# Antibody substitutions against ribosomal protein uS8

The target is small ribosomal subunit protein uS8 from *Legionella pneumophila* subsp. *pneumophila*.

Target sequence: MSMHDPIADMLTRIRNGQQAKHQQVTLVSSKLKEEIARVLKEEGYIQDFFIETLPNGLKSITLKLKYYHGRPVIEFIKRISRPGLRVYKSYKDLHSIPGFGVAILSTSKGIMTHVSAKVKGVGGEVICEVA

Starting antibody Fv, numbered sequentially along each chain: VH: QVQLVQSGAEVKKPGASVKVSCKASGYTFTSYATNWVRQAPRQGLEWMGMIMIYYNITRYAQKFKDRVTMTRDTSTSTVYMELSSLRSEDTAVYYCARKVRYVRGGRFLDYWGQGTLVTVSS VL: DIVMTQTPLSLSVTPGQPASISCRSSESLLFFPDLTNLYWYLHKPGQPPQLLIYLASNRFSGVPDRFSGSGSGTDFTLKISRVEAEDVGVYYCMQNLFSFGTFGGGTKVEIK

Predicted complex (target, then binder):
Amino acid sequence: MSMHDPIADMLTRIRNGQQAKHQQVTLVSSKLKEEIARVLKEEGYIQDFFIETLPNGLKSITLKLKYYHGRPVIEFIKRISRPGLRVYKSYKDLHSIPGFGVAILSTSKGIMTHVSAKVKGVGGEVICEVA
Amino acid sequence: QVQLVQSGAEVKKPGASVKVSCKASGYTFTSYATNWVRQAPRQGLEWMGMIMIYYNITRYAQKFKDRVTMTRDTSTSTVYMELSSLRSEDTAVYYCARKVRYVRGGRFLDYWGQGTLVTVSS
Amino acid sequence: DIVMTQTPLSLSVTPGQPASISCRSSESLLFFPDLTNLYWYLHKPGQPPQLLIYLASNRFSGVPDRFSGSGSGTDFTLKISRVEAEDVGVYYCMQNLFSFGTFGGGTKVEIK
Repeated sequence: MSMHDPIADMLTRIRNGQQAKHQQVTLVSSKLKEEIARVLKEEGYIQDFFIETLPNGLKSITLKLKYYHGRPVIEFIKRISRPGLRVYKSYKDLHSIPGFGVAILSTSKGIMTHVSAKVKGVGGEVICEVA
Repeated sequence: QVQLVQSGAEVKKPGASVKVSCKASGYTFTSYATNWVRQAPRQGLEWMGMIMIYYNITRYAQKFKDRVTMTRDTSTSTVYMELSSLRSEDTAVYYCARKVRYVRGGRFLDYWGQGTLVTVSS
Repeated sequence: DIVMTQTPLSLSVTPGQPASISCRSSESLLFFPDLTNLYWYLHKPGQPPQLLIYLASNRFSGVPDRFSGSGSGTDFTLKISRVEAEDVGVYYCMQNLFSFGTFGGGTKVEIK
């Protein structure tokens, strides 16, 4: 049952990779993982990412991890909505998301931060929080 | 309306510690970080560190990391900054400020406390 | 730590004349190709500091349009097109890359 939440796996690999001070982590890609990586890059939490098609036809995504004076830039990353317990917020409720960092949402207008979602007047599923 | 109210002025002797409070109101306390900035006489602003309130994660400027502790009490919406082993050069006005995360990784200090004068003298 | 260097240390300006303040960082402040994690604050006597410019070139809400910021990478400029009496104070650039802040040394602006 360890892979019933591929997004939780992605976030754990990021956390572990930063604790081990790796320059990058590589995992099997999906459209959702690619969009999360884009938002992480845009918010300055990772240096970059790239996608490769493997010989078996599967796609891999590589995240280039980011550090400041030897410390990971991501201090906190947590899966919020899970397959067994989904979490949704309307745009009116987005100011109540706890923490200083960002929440990454899946909305009808795409994957975005809670700040962008509030500006666009959309709510959605709260995928994760990053600080 | 957003407000940060700091504790009153303090006079301390070298080697002592000081603990300055910053009480927040008018916003969701746990949704922001609080920063501390000081200004010594005839000097510029100096960033000391910050606390991410909800996560209780702190980041300190290298100069202060061995002497500063930042804590918070979410039940009173109050942040504390404690500076130990005080020296005369620690005489300064100490400010707390709310840090906002803005789009595309912008991070700025939008509301500031009134400042707390700490005087270190023999 | 990223070092922020401001010049000049002080300016004495005739009312209505322009002023220009330079800031240089020891490392690039780029977040995206076009976005830079650089901020300008004004510290007036008897008041806490106030934000003027965010992300190098954007005026904060309520800041008069006579204030403008420019620059990228490591070199930045704050311009005041027409200095007014209320603009007196000390101007600071600040970087906040990776949630670690550093202020420049400040530039005092006075009226002649």

All structures and binding effects here are computed rather than measured.

## Heavy-chain V100K and R104K

With heavy-chain V100K and R104K in CDR-H3, the binder is predicted to hold the target more firmly. Arg104 only grazes target Glu42 and Glu43, whereas Lys104 packs against Glu43 and forms a salt bridge. Position 100 stays at the edge of target Phe100. The new charge pair plausibly helps, though neither substitution is tested alone. This mutant becomes the parent sequence.

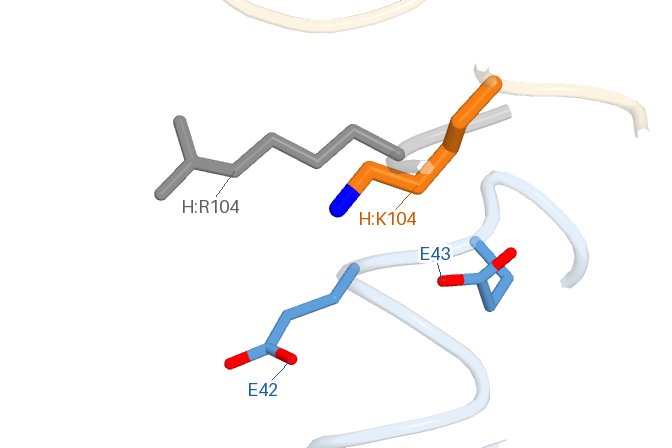
Heavy-chain R104K, old side chain gray and new orange, with target Glu42 and Glu43 in blue. Each close-up shows one of several predicted models, with close polar atoms joined by dashes; the discussion ignores those that don't recur across predictions.

## Heavy-chain Y55R and I57V, light-chain F100H

Heavy-chain Y55R and I57V in CDR-H2, with light-chain F100H in CDR-L3, greatly weaken predicted binding. In the parent sequence, Tyr55 lies against target Phe76, Gly99, Phe100 and Ala131, Ile57 against target Phe76, and light-chain Phe100 against target Arg71. The mutant cannot be placed reliably, perhaps because all three replacements offer less hydrophobic surface. They are discarded.

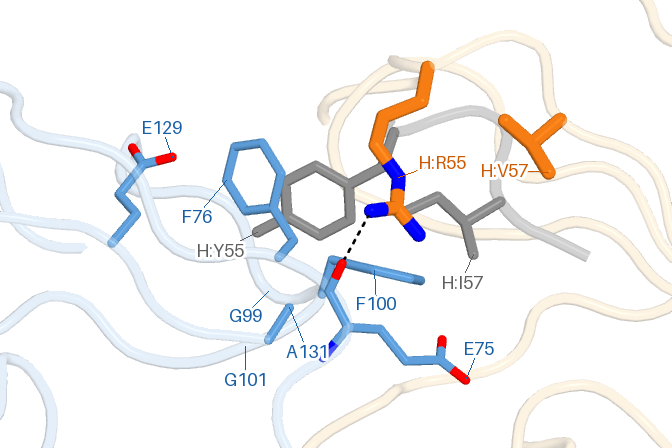
Heavy-chain Y55R and I57V with target residues including Phe76, Gly99, Phe100 and Ala131.

## Heavy-chain M50Y and Y102E

Swapping in heavy-chain M50Y (CDR-H2) and Y102E (CDR-H3) is expected to leave a weaker binder. Met50 contacts target Phe100, while Tyr50 merely brushes target Glu75. Tyr102 covers target Val102 and Val115, but Glu102 finds no lasting partner, consistent with a carboxylate being poorly suited to valines. Either loss could matter, and the parent sequence stays.

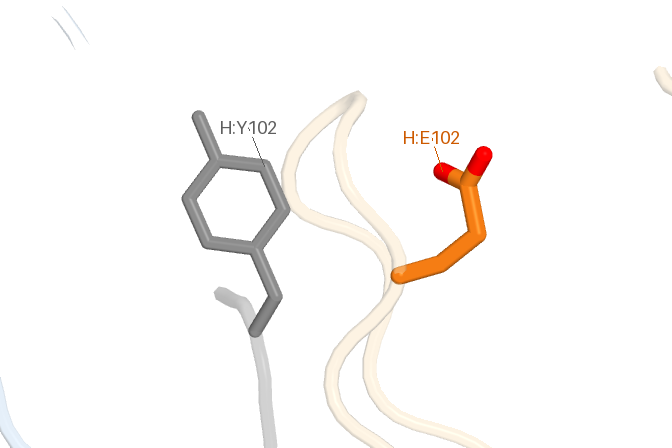
Heavy-chain Y102E, with the old binder overlaid on the new pose and no target residue close enough to draw.

## Heavy-chain R101N and R107I

With heavy-chain R101N and R107I in CDR-H3, the binder is predicted to hold the target far less firmly. Both arginines rest on target Phe100, and Arg101 hydrogen-bonds to the target backbone at Ile97, Pro98, Gly99 and Gly101. Shorter side chains probably cannot reproduce this network, although the mutant's pose is too uncertain to tell. Neither is kept.

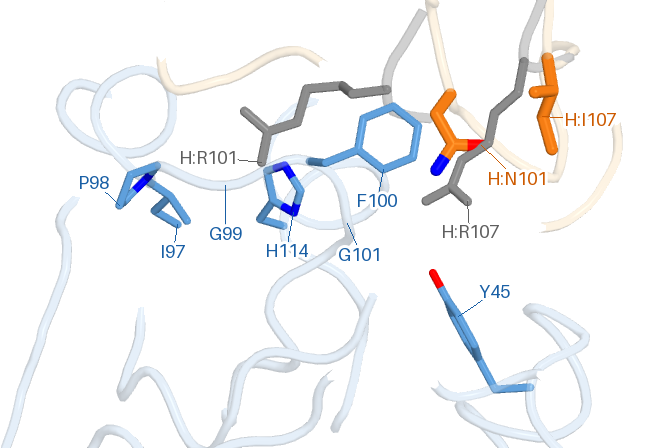
Heavy-chain R101N and R107I overlaid on the earlier pose, with target Tyr45, Ile97 through Gly101, and His114.

## Heavy-chain K99M and G105A

The heavy-chain CDR-H3 substitutions K99M and G105A strengthen predicted binding. Met99 meets target Phe100 as lysine does, but without bringing a charge beside the ring. Ala105 packs against target Glu43, where glycine has no stable contact.

The pose shifts, adding backbone hydrogen bonds from heavy-chain Thr30 and Thr58 to target Gly99 and Arg71, respectively, while heavy-chain Met50 and Tyr55 leave target Phe100. Either substitution could drive the gain, and both enter the parent sequence.

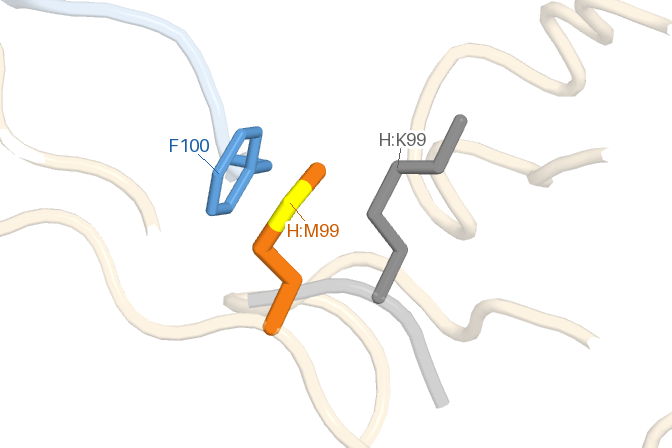
Heavy-chain K99M with target Phe100.

## Heavy-chain S31N and M52I

Introducing heavy-chain S31N (CDR-H1) and M52I (CDR-H2) leaves a weaker binder in the prediction. Asn31, like serine, skims the target loop around Pro98, and Ile52 retains methionine's contact with target Phe100. Elsewhere, heavy-chain Thr58 loses its bond to target Arg71, while heavy-chain Lys104 gains contacts with target Glu42 and Glu43. Branched isoleucine may fit less well than flexible methionine, but these mixed changes give no clear explanation. The pair is dropped.

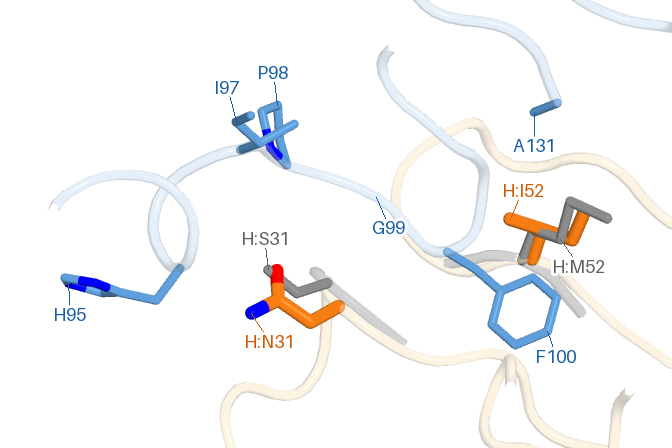
Heavy-chain S31N and M52I with target His95, Ile97 through Phe100, and Ala131.

## Heavy-chain R101H, light-chain F98L

With heavy-chain R101H (CDR-H3) and light-chain F98L (CDR-L3), the modelled hold on the target is much weaker. Arg101 forms a salt bridge with target Glu43 and hydrogen-bonds to target Tyr45 and the backbone of Phe100 and Gly101. Histidine, shorter and mostly neutral, scarcely reaches target Gly99 and Phe100.

Phe98 contacts target Lys66 and Tyr68, whereas Leu98 meets target Tyr68, Arg71 and Val73 in a shifted pose. Losing the arginine network is the likelier cost. The parent sequence stands.

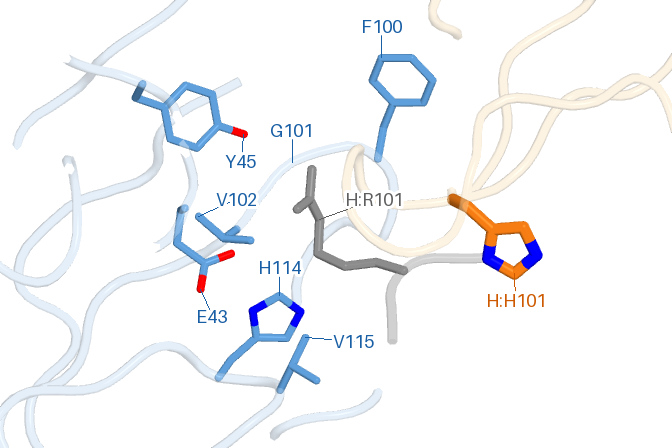
Heavy-chain R101H with target residues including Glu43, Tyr45, Phe100 and Gly101.

## Heavy-chain S31N and M52I, light-chain L35I

Heavy-chain S31N and M52I, now joined by light-chain L35I in CDR-L1, sharply weaken computed binding. In the parent sequence, Ser31 skims the target's Pro98 loop, Met52 meets target Phe100, and Leu35 grazes target Glu42. No dependable pose emerges for the mutant, which is set aside. Since the heavy-chain pair alone costs less, L35I appears to add harm that leucine's slight contact does not explain.

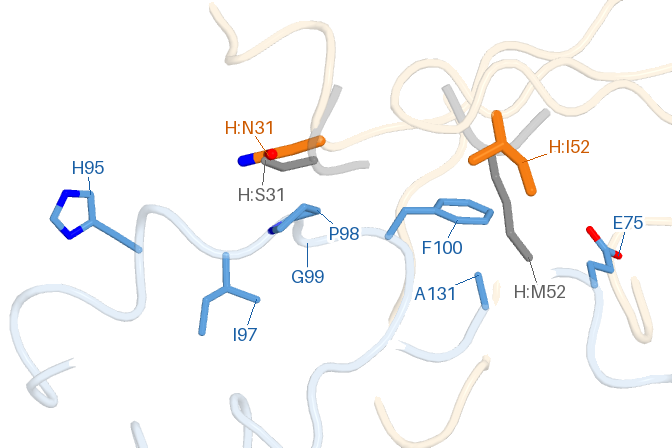
Heavy-chain S31N and M52I with target residues including Glu75 and Ile97 through Phe100.

## Heavy-chain A33D and Y55G, light-chain F32Y

Swapping in heavy-chain A33D (CDR-H1) and Y55G (CDR-H2) with light-chain F32Y (CDR-L1) is expected to leave a far weaker binder. Asp33 largely loses alanine's packing against target Phe100, and Gly55 gives up tyrosine's contacts with target Phe76, Gly99 and Ala131. As the pose shifts, light-chain residue 32 moves from target Lys41 and Glu42 to Lys66. Adding charge and removing a ring at a hydrophobic patch may both hurt. None is retained.

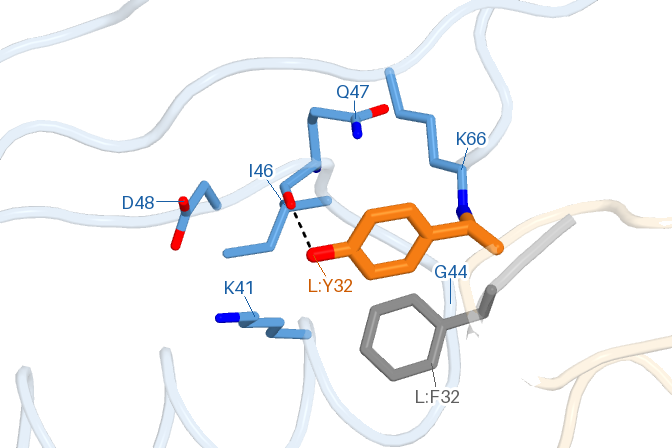
Light-chain F32Y, with the old binder overlaid on the new pose and target residues including Lys41, Gly44 and Lys66.

## Heavy-chain A33L, light-chain F32N

With heavy-chain A33L and light-chain F32N, the binder is predicted to grip much less firmly. Leu33 still contacts target Phe100, but the pose moves. Asn32 trades phenylalanine's packing against target Lys41 and Glu42 for a hydrogen bond to the Glu42 backbone. Aspartate and leucine are both larger than alanine, so space at position 33 may be limited, though both mutants also replace light-chain Phe32. The parent sequence is unchanged.

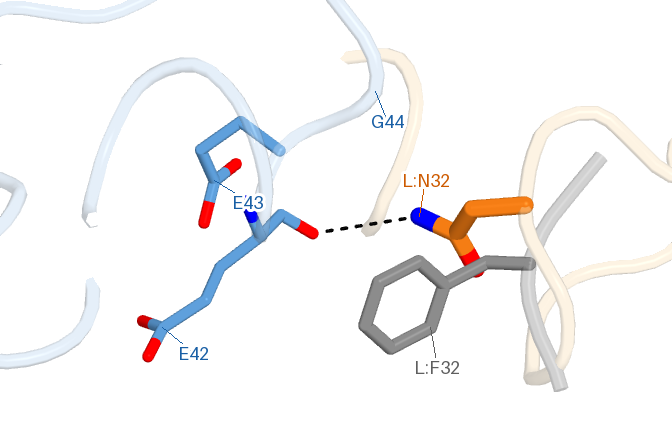
Light-chain F32N, with the old binder overlaid on the new pose and target Glu42, Glu43 and Gly44.

## Heavy-chain S31H, light-chain F31M

Heavy-chain S31H (CDR-H1) and light-chain F31M (CDR-L1) leave predicted binding about as it is. His31 packs against target Pro98, which serine only brushes. Met31 loses phenylalanine's faint contacts with target Lys41, Glu42 and Gly44. These positions may be tolerant, or a gain and a loss may cancel. Neither substitution is carried forward.

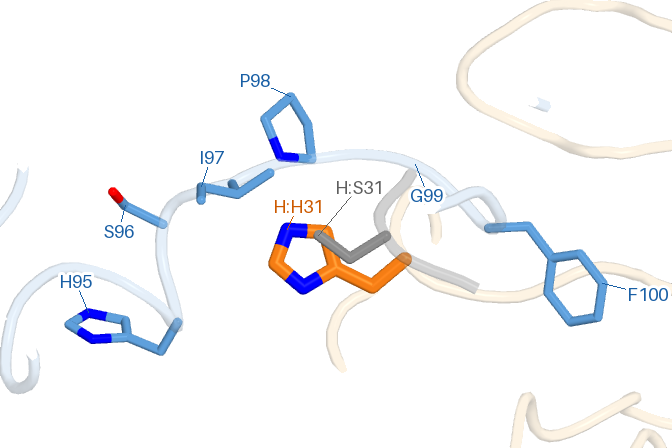
Heavy-chain S31H with target His95 through Phe100.

## Heavy-chain T58Q and R101L

Introducing heavy-chain T58Q (CDR-H2) and R101L (CDR-H3) is predicted to give a much weaker binder. The pose shifts, and Gln58 lacks threonine's backbone bond to target Arg71. Leu101 still lies against target Phe100 but cannot supply arginine's salt bridge or side-chain hydrogen bonds. This suggests that hydrophobic contact alone is insufficient here, although T58Q may share the blame. Both are discarded.

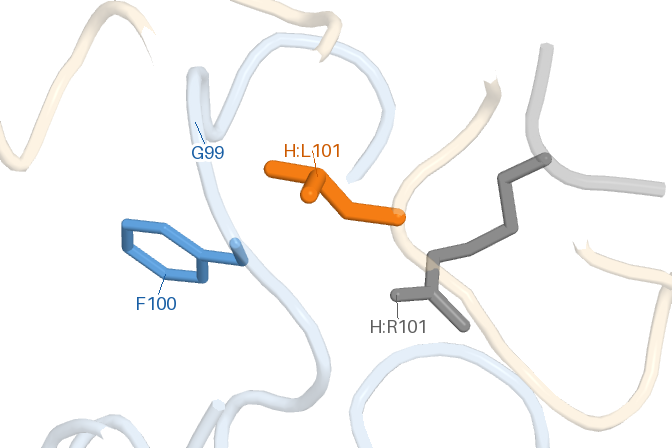
Heavy-chain R101L, with the old binder overlaid on the new pose and target Gly99 and Phe100.

## Heavy-chain M52Y, light-chain F31W

With heavy-chain M52Y (CDR-H2) and light-chain F31W (CDR-L1), the computed hold is far looser. Tyr52 keeps contact with target Phe100, and Trp31 settles against target Gly44, which phenylalanine only grazes. However, heavy-chain Arg101 loses its bond to the target Phe100 backbone and its packing against Val115. The larger side chains may disturb neighboring interactions, and the parent sequence stays.

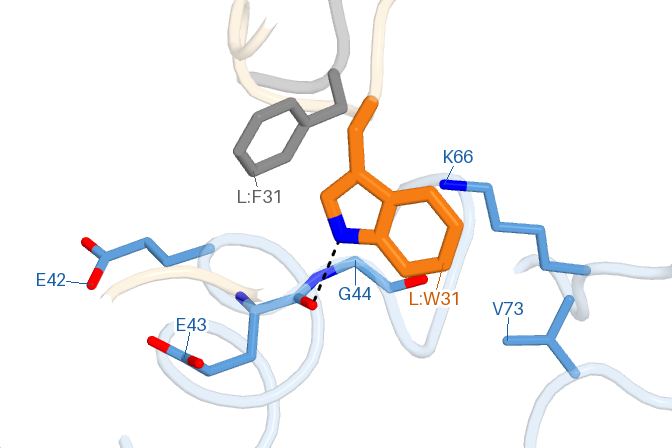
Light-chain F31W with target Glu42, Glu43, Gly44, Lys66 and Val73.

## Heavy-chain K100V, light-chain L35I

The heavy-chain CDR-H3 reversion K100V, with light-chain L35I, weakens predicted binding. Valine, like lysine, hardly contacts target Phe100. Ile35 loses leucine's slight contact with target Glu42, while light-chain Phe31 gains packing against target Glu43 and Gly44. The contacts do not explain the decline, though it fits the earlier suspicion about L35I. The mutant is dropped.

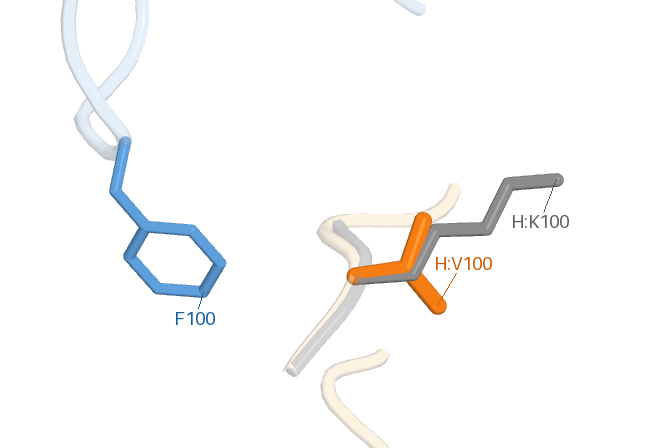
Heavy-chain K100V with target Phe100.

## Heavy-chain S31N and R107K, light-chain L97D

Swapping in heavy-chain S31N (CDR-H1) and R107K (CDR-H3) with light-chain L97D (CDR-L3) is expected to leave a stronger binder. Leu97 has no stable partner, whereas Asp97 forms a salt bridge with target Lys66. Asn31 gains a hydrogen bond to the target Gly99 backbone as heavy-chain Thr30 loses its own, and Lys107 preserves arginine's packing against target Phe100. The added charge pair is an attractive explanation, but is not isolated. All three join the parent sequence.

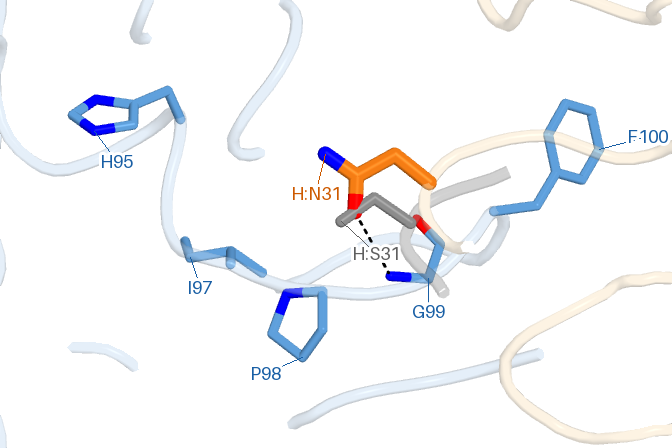
Heavy-chain S31N with target His95 and Ile97 through Phe100.

## Heavy-chain N31S and V103I

With heavy-chain N31S (CDR-H1) and V103I (CDR-H3), the binder is predicted to hold the target about as firmly. Ser31 loses the bond to target Gly99, and Ile103 only skims target Val115 and Ser116, where valine packs against Val115 and Val119. Heavy-chain Tyr55 gains a hydrogen bond to target Glu129, possibly compensating. Asn31 therefore seems dispensable, but the parent sequence is retained.

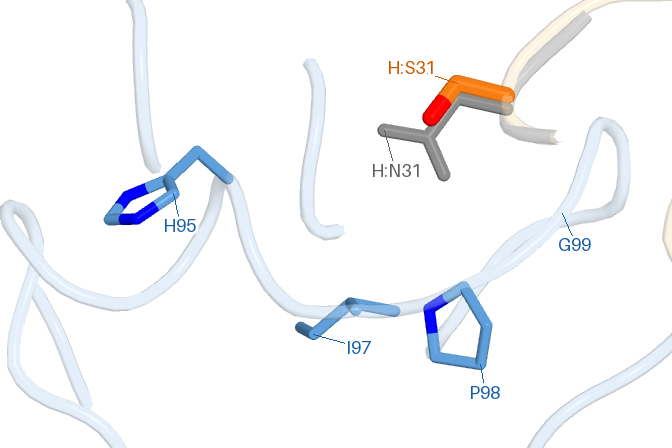
Heavy-chain N31S with target His95, Ile97, Pro98 and Gly99.

## The accumulated substitutions

The best design carries heavy-chain S31N, K99M, V100K, R104K, G105A and R107K, plus light-chain L97D. Its predicted binding is far stronger than the starting antibody's, and its interface is modelled with confidence.

Final sequence: VH: QVQLVQSGAEVKKPGASVKVSCKASGYTFTNYATNWVRQAPRQGLEWMGMIMIYYNITRYAQKFKDRVTMTRDTSTSTVYMELSSLRSEDTAVYYCARMKRYVKAGKFLDYWGQGTLVTVSS VL: DIVMTQTPLSLSVTPGQPASISCRSSESLLFFPDLTNLYWYLHKPGQPPQLLIYLASNRFSGVPDRFSGSGSGTDFTLKISRVEAEDVGVYYCMQNDFSFGTFGGGTKVEIK

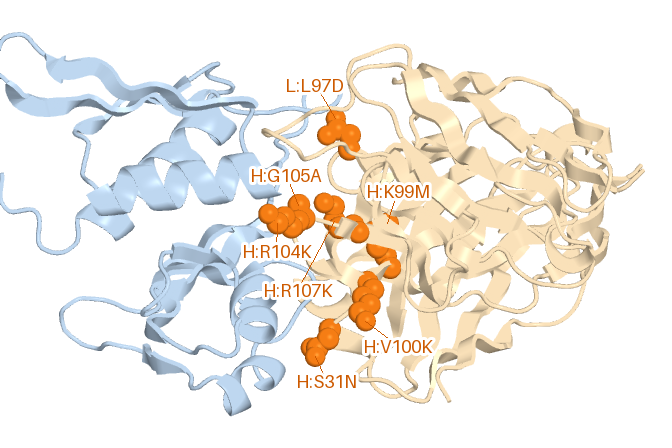
The final complex, with the target pale blue, the binder pale orange and side chains that differ from the start as orange spheres.

## What the predictions favor against uS8

The predictions favor nonpolar packing around target Phe100: a small alanine at heavy-chain 33, flexible methionines at 52 and 99, and a long lysine or arginine side chain at 107. Aromatic heavy-chain Tyr54 and Tyr55 extend this cover across target Pro98, Gly99, Phe76 and Ala131. Light-chain phenylalanines at 32, 98 and 100 cover the target helix around Lys41 and the loop residues Tyr45, Val73 and Tyr68.

They also favor complementary charges. Heavy-chain Arg101 appears central, pairing with target Glu43 while hydrogen-bonding to Tyr45 and the Phe100 backbone. Heavy-chain Arg59 pairs with target Glu75, and light-chain Asp97 with target Lys66. Heavy-chain position 31 seems more permissive, accommodating serine, asparagine or histidine.

Because substitutions come in groups, the cautions are inferences. The predictions argue against replacing heavy-chain Arg101 or Tyr55, enlarging heavy-chain Ala33, putting branched or aromatic side chains at heavy-chain 52, using isoleucine at light-chain 35, and placing acidic groups against the target's hydrophobic surface.